# A nanobody against a bacterial DUF1987 protein

The starting design is a 121-residue nanobody that settles into no reliable position on its target, a bacterial DUF1987 domain-containing protein. Every structure and outcome here is computed, and none is measured.

Target sequence: MEPIHREATTSTPTIHFDPVQHVLQISGESYPENAIAYYAPLIDALSTYLGEPAANLTIKLNVRYLNTSSVKSLMDIFDIADEAHRRGQTVEVYWYHDIDDDRSLQIAEEFSEDLTLPFHTEALSNGNTV

Starting nanobody: QVQLQESGGGLEQPGGSLRLSCATSGVGVRIKAMGWYRQAPGKQRELVATFRGDDPAKYADFVEGRFTISRDNAKNTVYLQMNGLRPEDTAVYYCHALIAPEGSMVADEYWGQGTQVTVSS

Co-folded model of the target and the binder:
């Protein structure tokens, strides 16, 4: 499977999907005008990748702002990951947040509320960014 | 409650000028994008000009250097200076903002009610 790399813009995050290292990284801000079109290639690739029973995945997020349609796209990504986890695949999420950002923790709890996969929150030191 | 208040529309002659303004109301808001769209009768709404984050302003190709967007961040206000107006610029102009309320990482889209710009011969 081909890796995905998308450079951040002011309105879209950095995305790195590495199927060899089994890692998906999403960092920055996400408020594209058409989130469905923006995320569709990633969602299709993840569905295909995790359709293989032996596939594992670690998802790492360091997001600061999302529009409502990006929230839905991330929920779709988490749902695909959680279904793979329920099938017995090793899939987990790391949600990174700035140490003083209670708002990030609140949305992470909302995302994880109905998920069964391991969902970890990790504080970053002041001044660190992804 | 967040509201967008537009002003400055009206009737103008070809080659004339108008200045639109749009102010955001609301306490503790964070604006991620702000700008102008327009919709002519029977057409889809289209971008005119916008600021996104700290990037320089973006303009639609049809602007052709005739319009200038500017902002006053202290007042959460964006302006559209429209010069060299043409009959095809006739449309309802909508203020658009992408705003995250205080205490939220989620930004949502807000639209003004629109202001009519009419350019006639």
């Amino acid at each position: 499977m081909e890796p995905i790399h998308r450079e951040a813009t002011t309105s879209t995050p950095t995305i790195h999907f590495d199927p060899v290292q089994h890692v998906l990284q999403i960092s920055g801000e996400s408020y594209p005008e058409n989130a469905i079109a923006y995320y569709a290639p990633l969602i299709d690739a993840l569905s295909t990748y995790l359709g293989e029973p032996a596939a594992n995945l670690t998802i790492k997020l360091n997001v600061r702002y999302l529009n409502t349609s990006s929230v839905k796209s991330l929920m779709d990504i988490f749902d695909i990951a959680d279904e793979a986890h329920r099938r017995g695949q090793t899939v987990e999420v790391y949600w990174y947040h700035d140490i003083d950002d209670d708002r990030s923790l609140q949305i992470a709890e909302e995302f994880s509320e109905d998920l069964t996969l391991p969902f970890h929150t990790e504080a970053l030191s002041n001044g660190n960014t992804v | 409650q967040v509201q967008l208040q537009e002003s400055g529309g009206g009737l103008e002659q070809p080659g004339g000028s108008l200045r639109l303004s749009c102010a955001t109301s609301g306490v503790g808001v964070r604006i991620k994008a702000m700008g102008w769209y327009r919709q002519a009768p029977g057409k889809q709404r289209e971008l005119v000009a916008t600021f996104r984050g700290d990037d320089p302003a973006k303009y639609a190709d049809f602007v052709e250097g005739r319009f200038t967007i500017s902002r006053d961040n202290a007042k959460n206000t964006v302006y559209l200076q429209m010069n060299g107006l043409r009959p095809e610029d006739t449309a309802v102009y909508y203020c658009h903002a992408l705003i995250a309320p205080e205490g939220s990482m989620v930004a949502d889209e807000y639209w003004g009610q629109g202001t009519q710009v009419t350019v006639s011969s």

Residues are numbered sequentially along each chain, not by an antibody scheme. All swaps are in the nanobody, and each mutant is built on and compared with the running best.

## Across the CDR loops

What does leucine in place of Lys32 do in CDR1?

Result: Predicted affinity rises sharply, and this mutant becomes the running best. The nanobody now has a defined pose, with Leu32 against the target's Tyr31 and Tyr65. These aromatic rings probably suit a nonpolar neighbor better than a charged lysine.

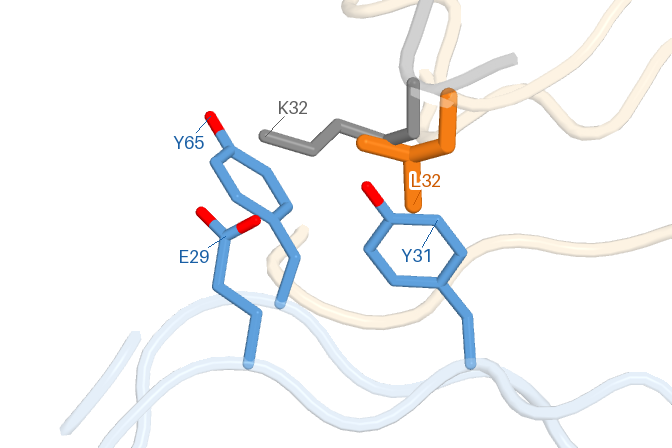
Leucine in place of Lys32 near target Glu29, Tyr31 and Tyr65, with the old side chain gray, the new one orange and target residues blue. Each close-up shows one of several predicted models, with close polar atoms joined by dashes; the discussion ignores those that don't recur across predictions.

How about glycine in place of Ser104 in CDR3?

Result: The swap is predicted to impair binding severely. Either residue only grazes the target's Tyr65 and Arg103. Elsewhere, nanobody Arg52 stops resting against target Glu33, while Asp55 and Met105 gain contacts. These shifts do not readily explain so large a drop.

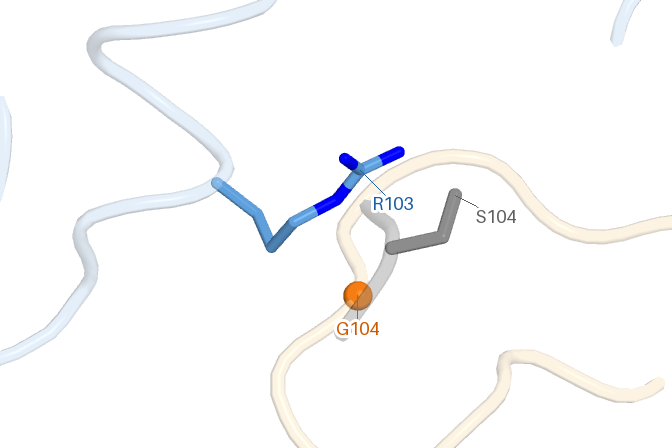
Glycine in place of Ser104, with target Arg103.

What happens with tryptophan in place of Arg30, valine in place of Leu32 and methionine in place of Ala107?

Result: This mutant is expected to be a much weaker binder, with no dependable pose. In the running best, Arg30 and Leu32 lie against the target's Tyr65, and Ala107 makes backbone hydrogen bonds to target Leu66 and Thr68. Any of the three swaps could be responsible.

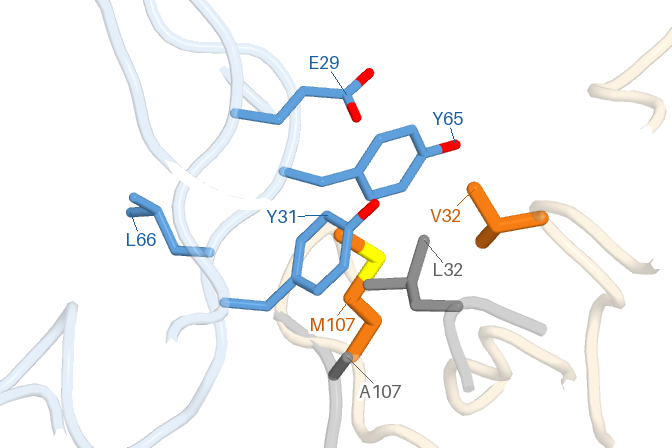
Methionine in place of Ala107 and valine in place of Leu32, with target Tyr31, Tyr65 and Leu66.

And serine in place of Arg52, glutamate in place of Met105 and valine in place of Ala107?

Result: Predicted affinity falls steeply, and the pose becomes uncertain. Serine cannot reproduce the salt bridge from Arg52 in CDR2 to the target's Glu33. Glutamate also puts a charge where Met105 nestled against target Arg64, Arg103 and Ser104. Both are plausible costs, though neither is isolated.

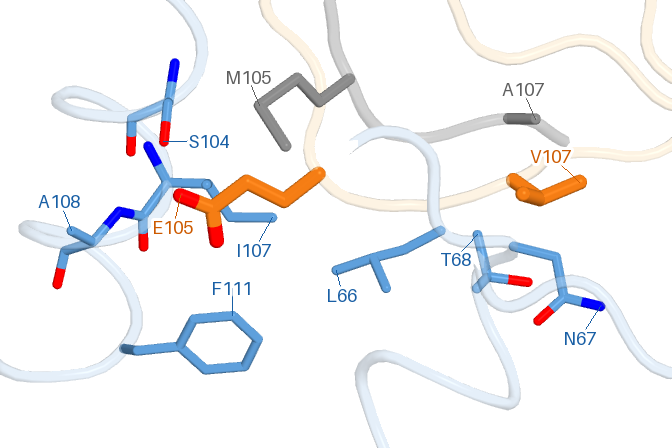
Glutamate in place of Met105 and valine in place of Ala107, laid onto the earlier design's pose near target Leu66, Thr68 and Ile107.

What comes of threonine in place of Arg30, serine in place of Asp54 and aspartate in place of Gly103?

Result: Together they are predicted to impair binding. The shorter Thr30 only brushes the target's Tyr65, while positions 54 and 103 contribute little before or after. Nanobody Leu32 loses target Tyr31, and Arg52 rearranges, gaining a salt bridge to target Glu29. Looser packing around the tyrosines may outweigh that gain.

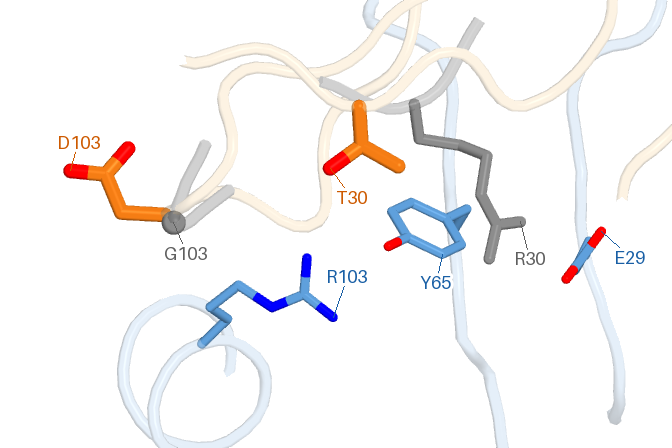
Threonine in place of Arg30 and aspartate in place of Gly103, with target Glu29, Tyr65 and Arg103.

## Along CDR3

What does threonine in place of Met105 do alone?

Result: A far weaker binder is expected, and no clear pose emerges. Met105 rested against the target's Arg64, Arg103 and Ser104, with a backbone hydrogen bond to Leu66. Threonine is probably too short and polar to fill that space.

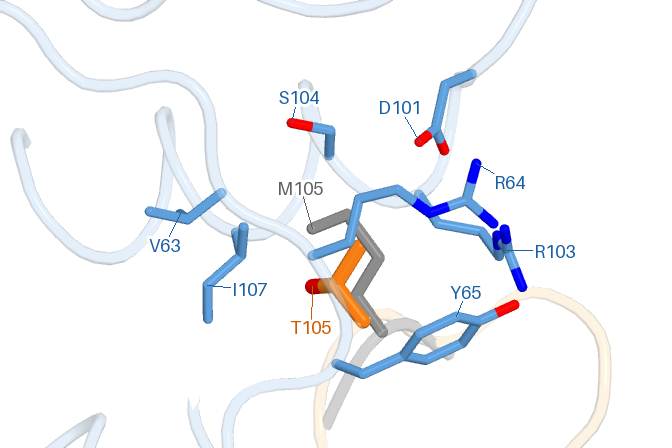
Threonine in place of Met105, with target Arg64, Arg103, Ser104 and Ile107.

And alanine in place of Val106?

Result: Predicted affinity falls a long way, and the nanobody's placement becomes unreliable. Val106 covered the target's helical residues Thr68, Val71 and Ile107. Alanine likely leaves this largely hydrophobic patch underfilled.

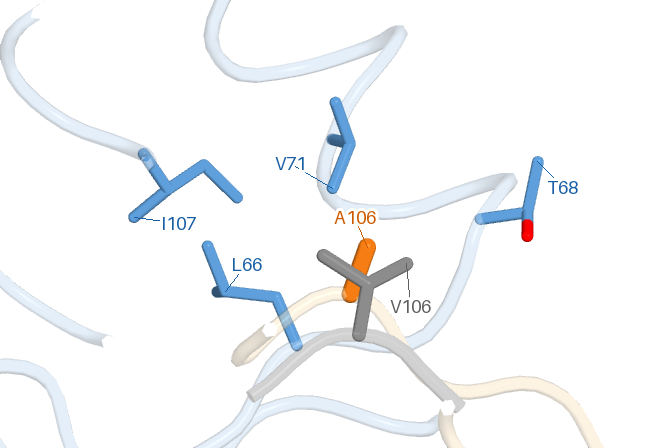
Alanine in place of Val106, with target Thr68, Val71 and Ile107.

What follows from valine in place of Ala100, isoleucine in place of Met105 and histidine in place of Asp108?

Result: The trio is predicted to improve binding, and all three swaps enter the running best. Ile105 keeps methionine's contacts and adds packing with the target's Tyr65, Leu66 and Ile107. Val100 stays against target Tyr65, and His108 leans on target Thr68, which aspartate hardly reached. Fuller packing may explain the gain, but no single swap can be credited.

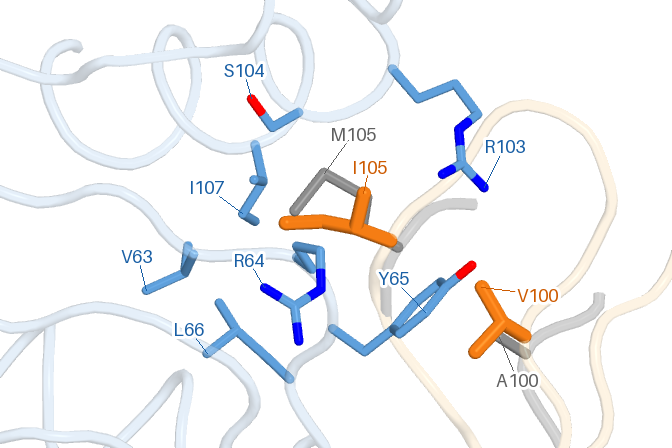
Isoleucine in place of Met105 and valine in place of Ala100, with target Arg64, Tyr65, Leu66 and Ile107.

How does glutamate in place of Val106 fare?

Result: It is expected to make a weaker binder. Glu106 hydrogen-bonds to the target's Thr68 and still meets Val71, but loses Ile107. As with alanine, the likely cost is poorer hydrophobic coverage, here with a charge to accommodate too.

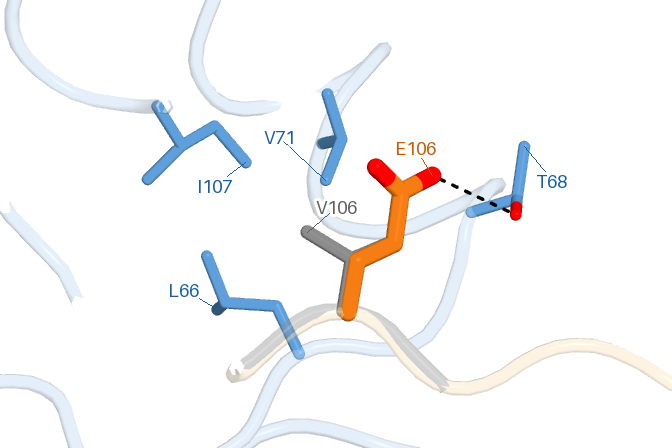
Glutamate in place of Val106, with target Thr68, Val71 and Ile107.

## CDR1 and CDR2 alongside CDR3

What about phenylalanine in place of Leu32, leucine in place of Arg52 and tyrosine in place of Asp54?

Result: Predicted affinity falls heavily, with no settled pose. Leucine can supply neither Arg52's salt bridge to the target's Glu33 nor its hydrogen bond to the backbone of target Tyr31. The two added rings may also fit poorly.

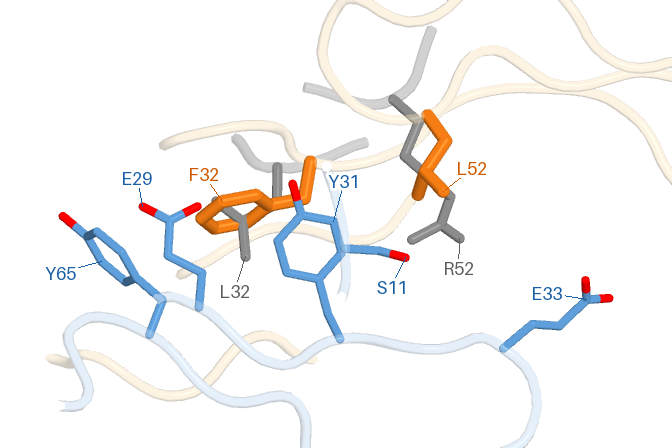
Leucine in place of Arg52 and phenylalanine in place of Leu32, with target Tyr31, Glu33 and Tyr65.

What do valine in place of Ala33, arginine in place of Met34 and glycine in place of Ser104 do together?

Result: Predicted affinity is about unchanged, so the running best stands. Val33 gains contact with the target's Tyr31, position 34 stays off the target, and Gly104 loses a backbone hydrogen bond with target Arg103. Glycine was costly earlier, so its effect seems to depend on the surrounding sequence.

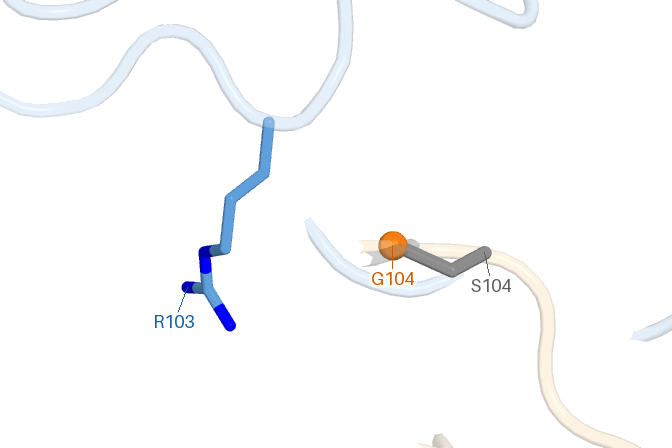
Glycine in place of Ser104, with target Arg103.

And tyrosine in place of Ser104?

Result: This swap is predicted to impair binding. The ring lies against the target's Gln106, but the backbone hydrogen bond with target Arg103 disappears. That loss may not be the whole explanation, since the previous mutant tolerated it.

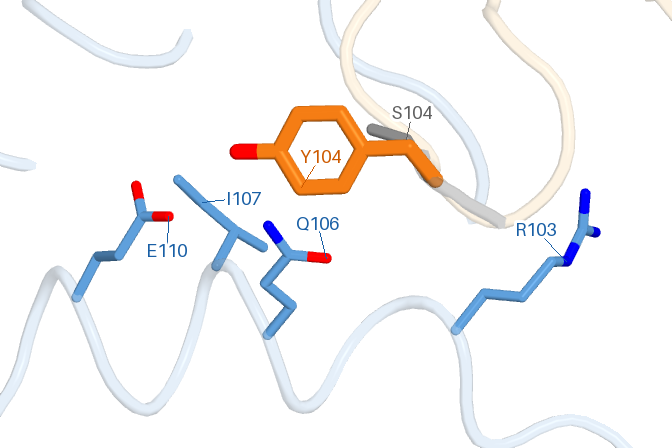
Tyrosine in place of Ser104, with target Arg103 and Gln106.

What happens with glycine in place of Ser104, tyrosine in place of Ile105 and isoleucine in place of Ala107?

Result: The mutant is expected to be a much weaker binder and has no convincing pose. This CDR3 stretch was hydrogen-bonded through its backbone to the target's Leu66, Thr68 and Arg103. Bulkier side chains at 105 and 107 may prevent that close approach.

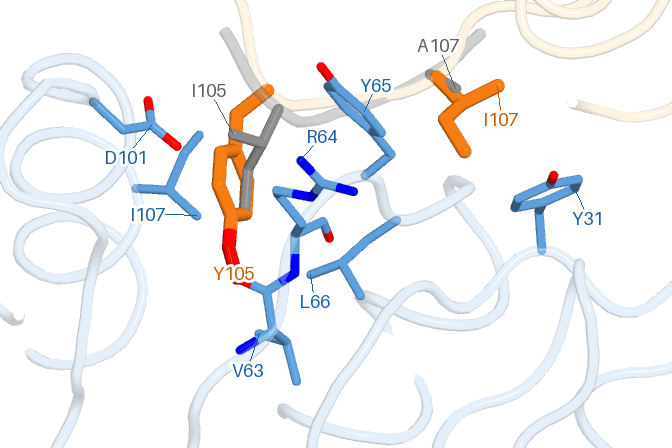
Tyrosine in place of Ile105 and isoleucine in place of Ala107, with target Tyr31, Arg64, Tyr65 and Leu66.

How about serine in place of Asp55, valine in place of Leu98 and isoleucine in place of Ala107?

Result: Predicted affinity falls greatly. Ser55 loses the hydrogen bond to the target's Thr10, and Val98 no longer reaches target Tyr31. The nanobody's Ile107 meets target Tyr31, Tyr65 and Asn67 but loses the backbone bond to Thr68. Nanobody Arg30, Leu32 and Arg52 also shed contacts, suggesting a wider disturbance.

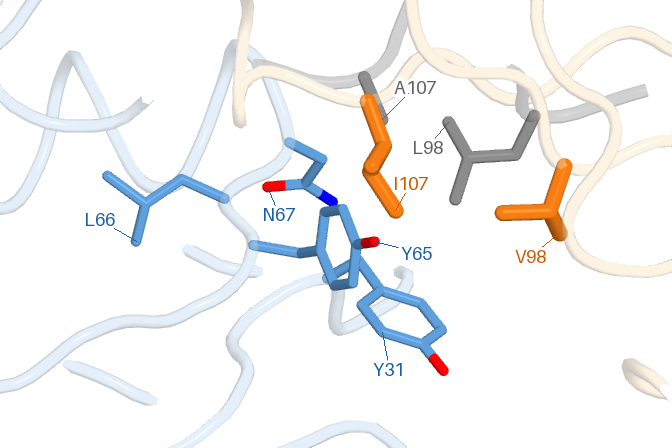
Isoleucine in place of Ala107 and valine in place of Leu98, with target Tyr31, Tyr65 and Asn67.

## Positions 32, 98 and 105

What does phenylalanine in place of Leu32 do by itself?

Result: A weaker binder is expected. Phe32 touches the target's Tyr31 and Tyr65 just as leucine did, and nanobody Lys58 even gains a salt bridge to target Glu33. The contacts do not explain the decline, though the rigid ring may fit less comfortably.

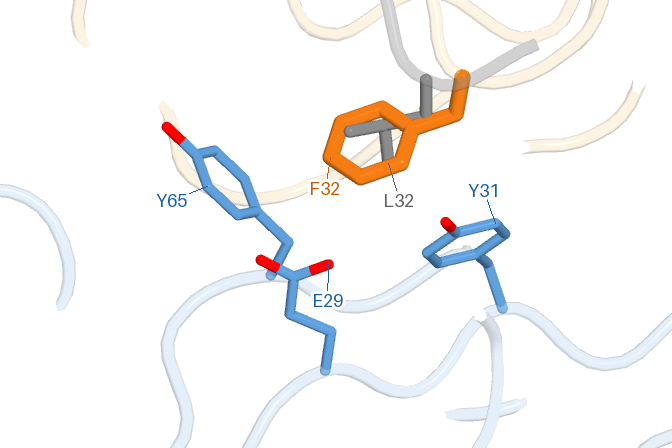
Phenylalanine in place of Leu32, with target Glu29, Tyr31 and Tyr65.

And valine in place of Leu32, phenylalanine in place of Leu98 and tyrosine in place of Ile105?

Result: These swaps are predicted to impair binding badly, leaving the pose unresolved. Both leucines lay against the target's Tyr31, and Ile105 sat beside target Leu66. All three replacements are hydrophobic, so size and shape probably matter too.

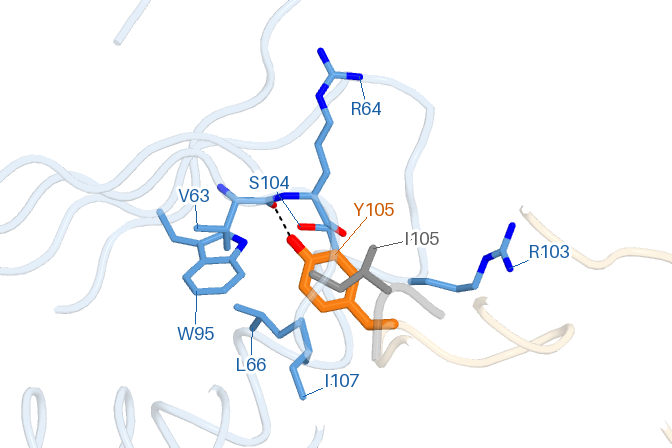
Tyrosine in place of Ile105, with target Arg64, Leu66, Trp95 and Ile107.

What comes of threonine in place of Gly53, alanine in place of Gly103 and glutamate in place of Ile105?

Result: Predicted affinity falls sharply, and no trustworthy pose remains. The glycines only skimmed the target, whereas Ile105 was surrounded by it. A buried charge is the likeliest culprit, although replacing glycines can also strain loops.

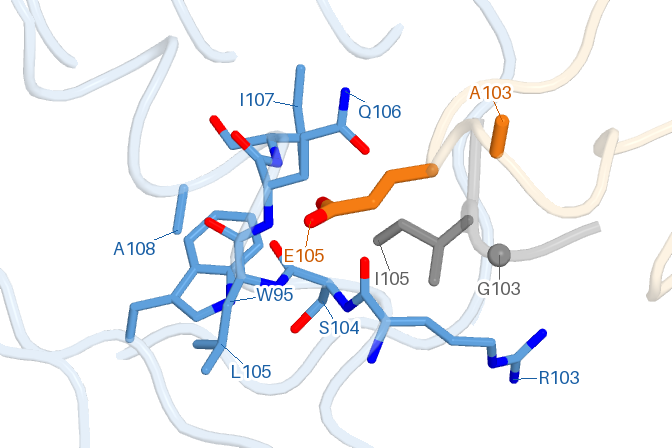
Glutamate in place of Ile105 and alanine in place of Gly103, laid onto the earlier design's pose near target Trp95, Arg103 and Ile107.

How does asparagine in place of Leu98 fare in CDR3?

Result: It is expected to make a far weaker binder. Leu98 rested against the target's Tyr31, while Asn98 makes no lasting contact. Small gains by nanobody Val106 and Ala107 apparently cannot replace that nonpolar packing.

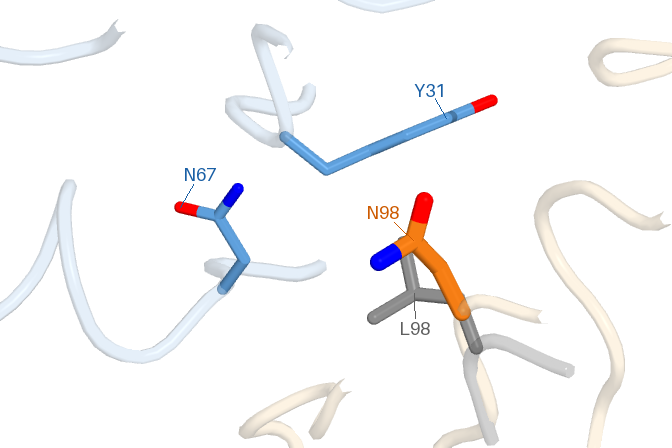
Asparagine in place of Leu98, with target Tyr31 and Asn67.

## What this target wants

The best design overall carries Leu32, Val100, Ile105 and His108. It has a confidently modelled interface and is predicted to bind far more strongly than the start.

Final nanobody: QVQLQESGGGLEQPGGSLRLSCATSGVGVRILAMGWYRQAPGKQRELVATFRGDDPAKYADFVEGRFTISRDNAKNTVYLQMNGLRPEDTAVYYCHALIVPEGSIVAHEYWGQGTQVTVSS

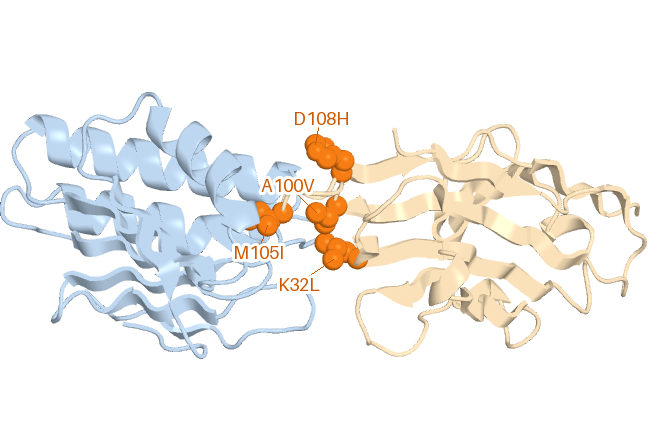
The final complex, with the target pale blue, the nanobody pale orange and side chains that differ from the start as orange spheres.

The predictions favor leucines at nanobody positions 32 and 98 against the target's Tyr31, with Arg30, Leu32 and Val100 around target Tyr65. In CDR3 they favor isoleucine or methionine at 105, valine at 106 against target Val71 and Ile107, and a small Ala107. The backbone at 105 and 107 hydrogen-bonds to target Leu66, and at 107 also to Thr68, which His108 touches.

Ser104 is the safest choice near target Arg103. Arg52 pairing with target Glu33 and Asp55 bonding to target Thr10 also look worth keeping, though neither was changed alone.

The predictions argue against charged or polar side chains at 32, 98, 105 and 106, against shrinking 106, and against aromatic rings at 32 and 104. Extra bulk at 107 and tyrosine at 105 also look unfavorable, although both appear only alongside other swaps.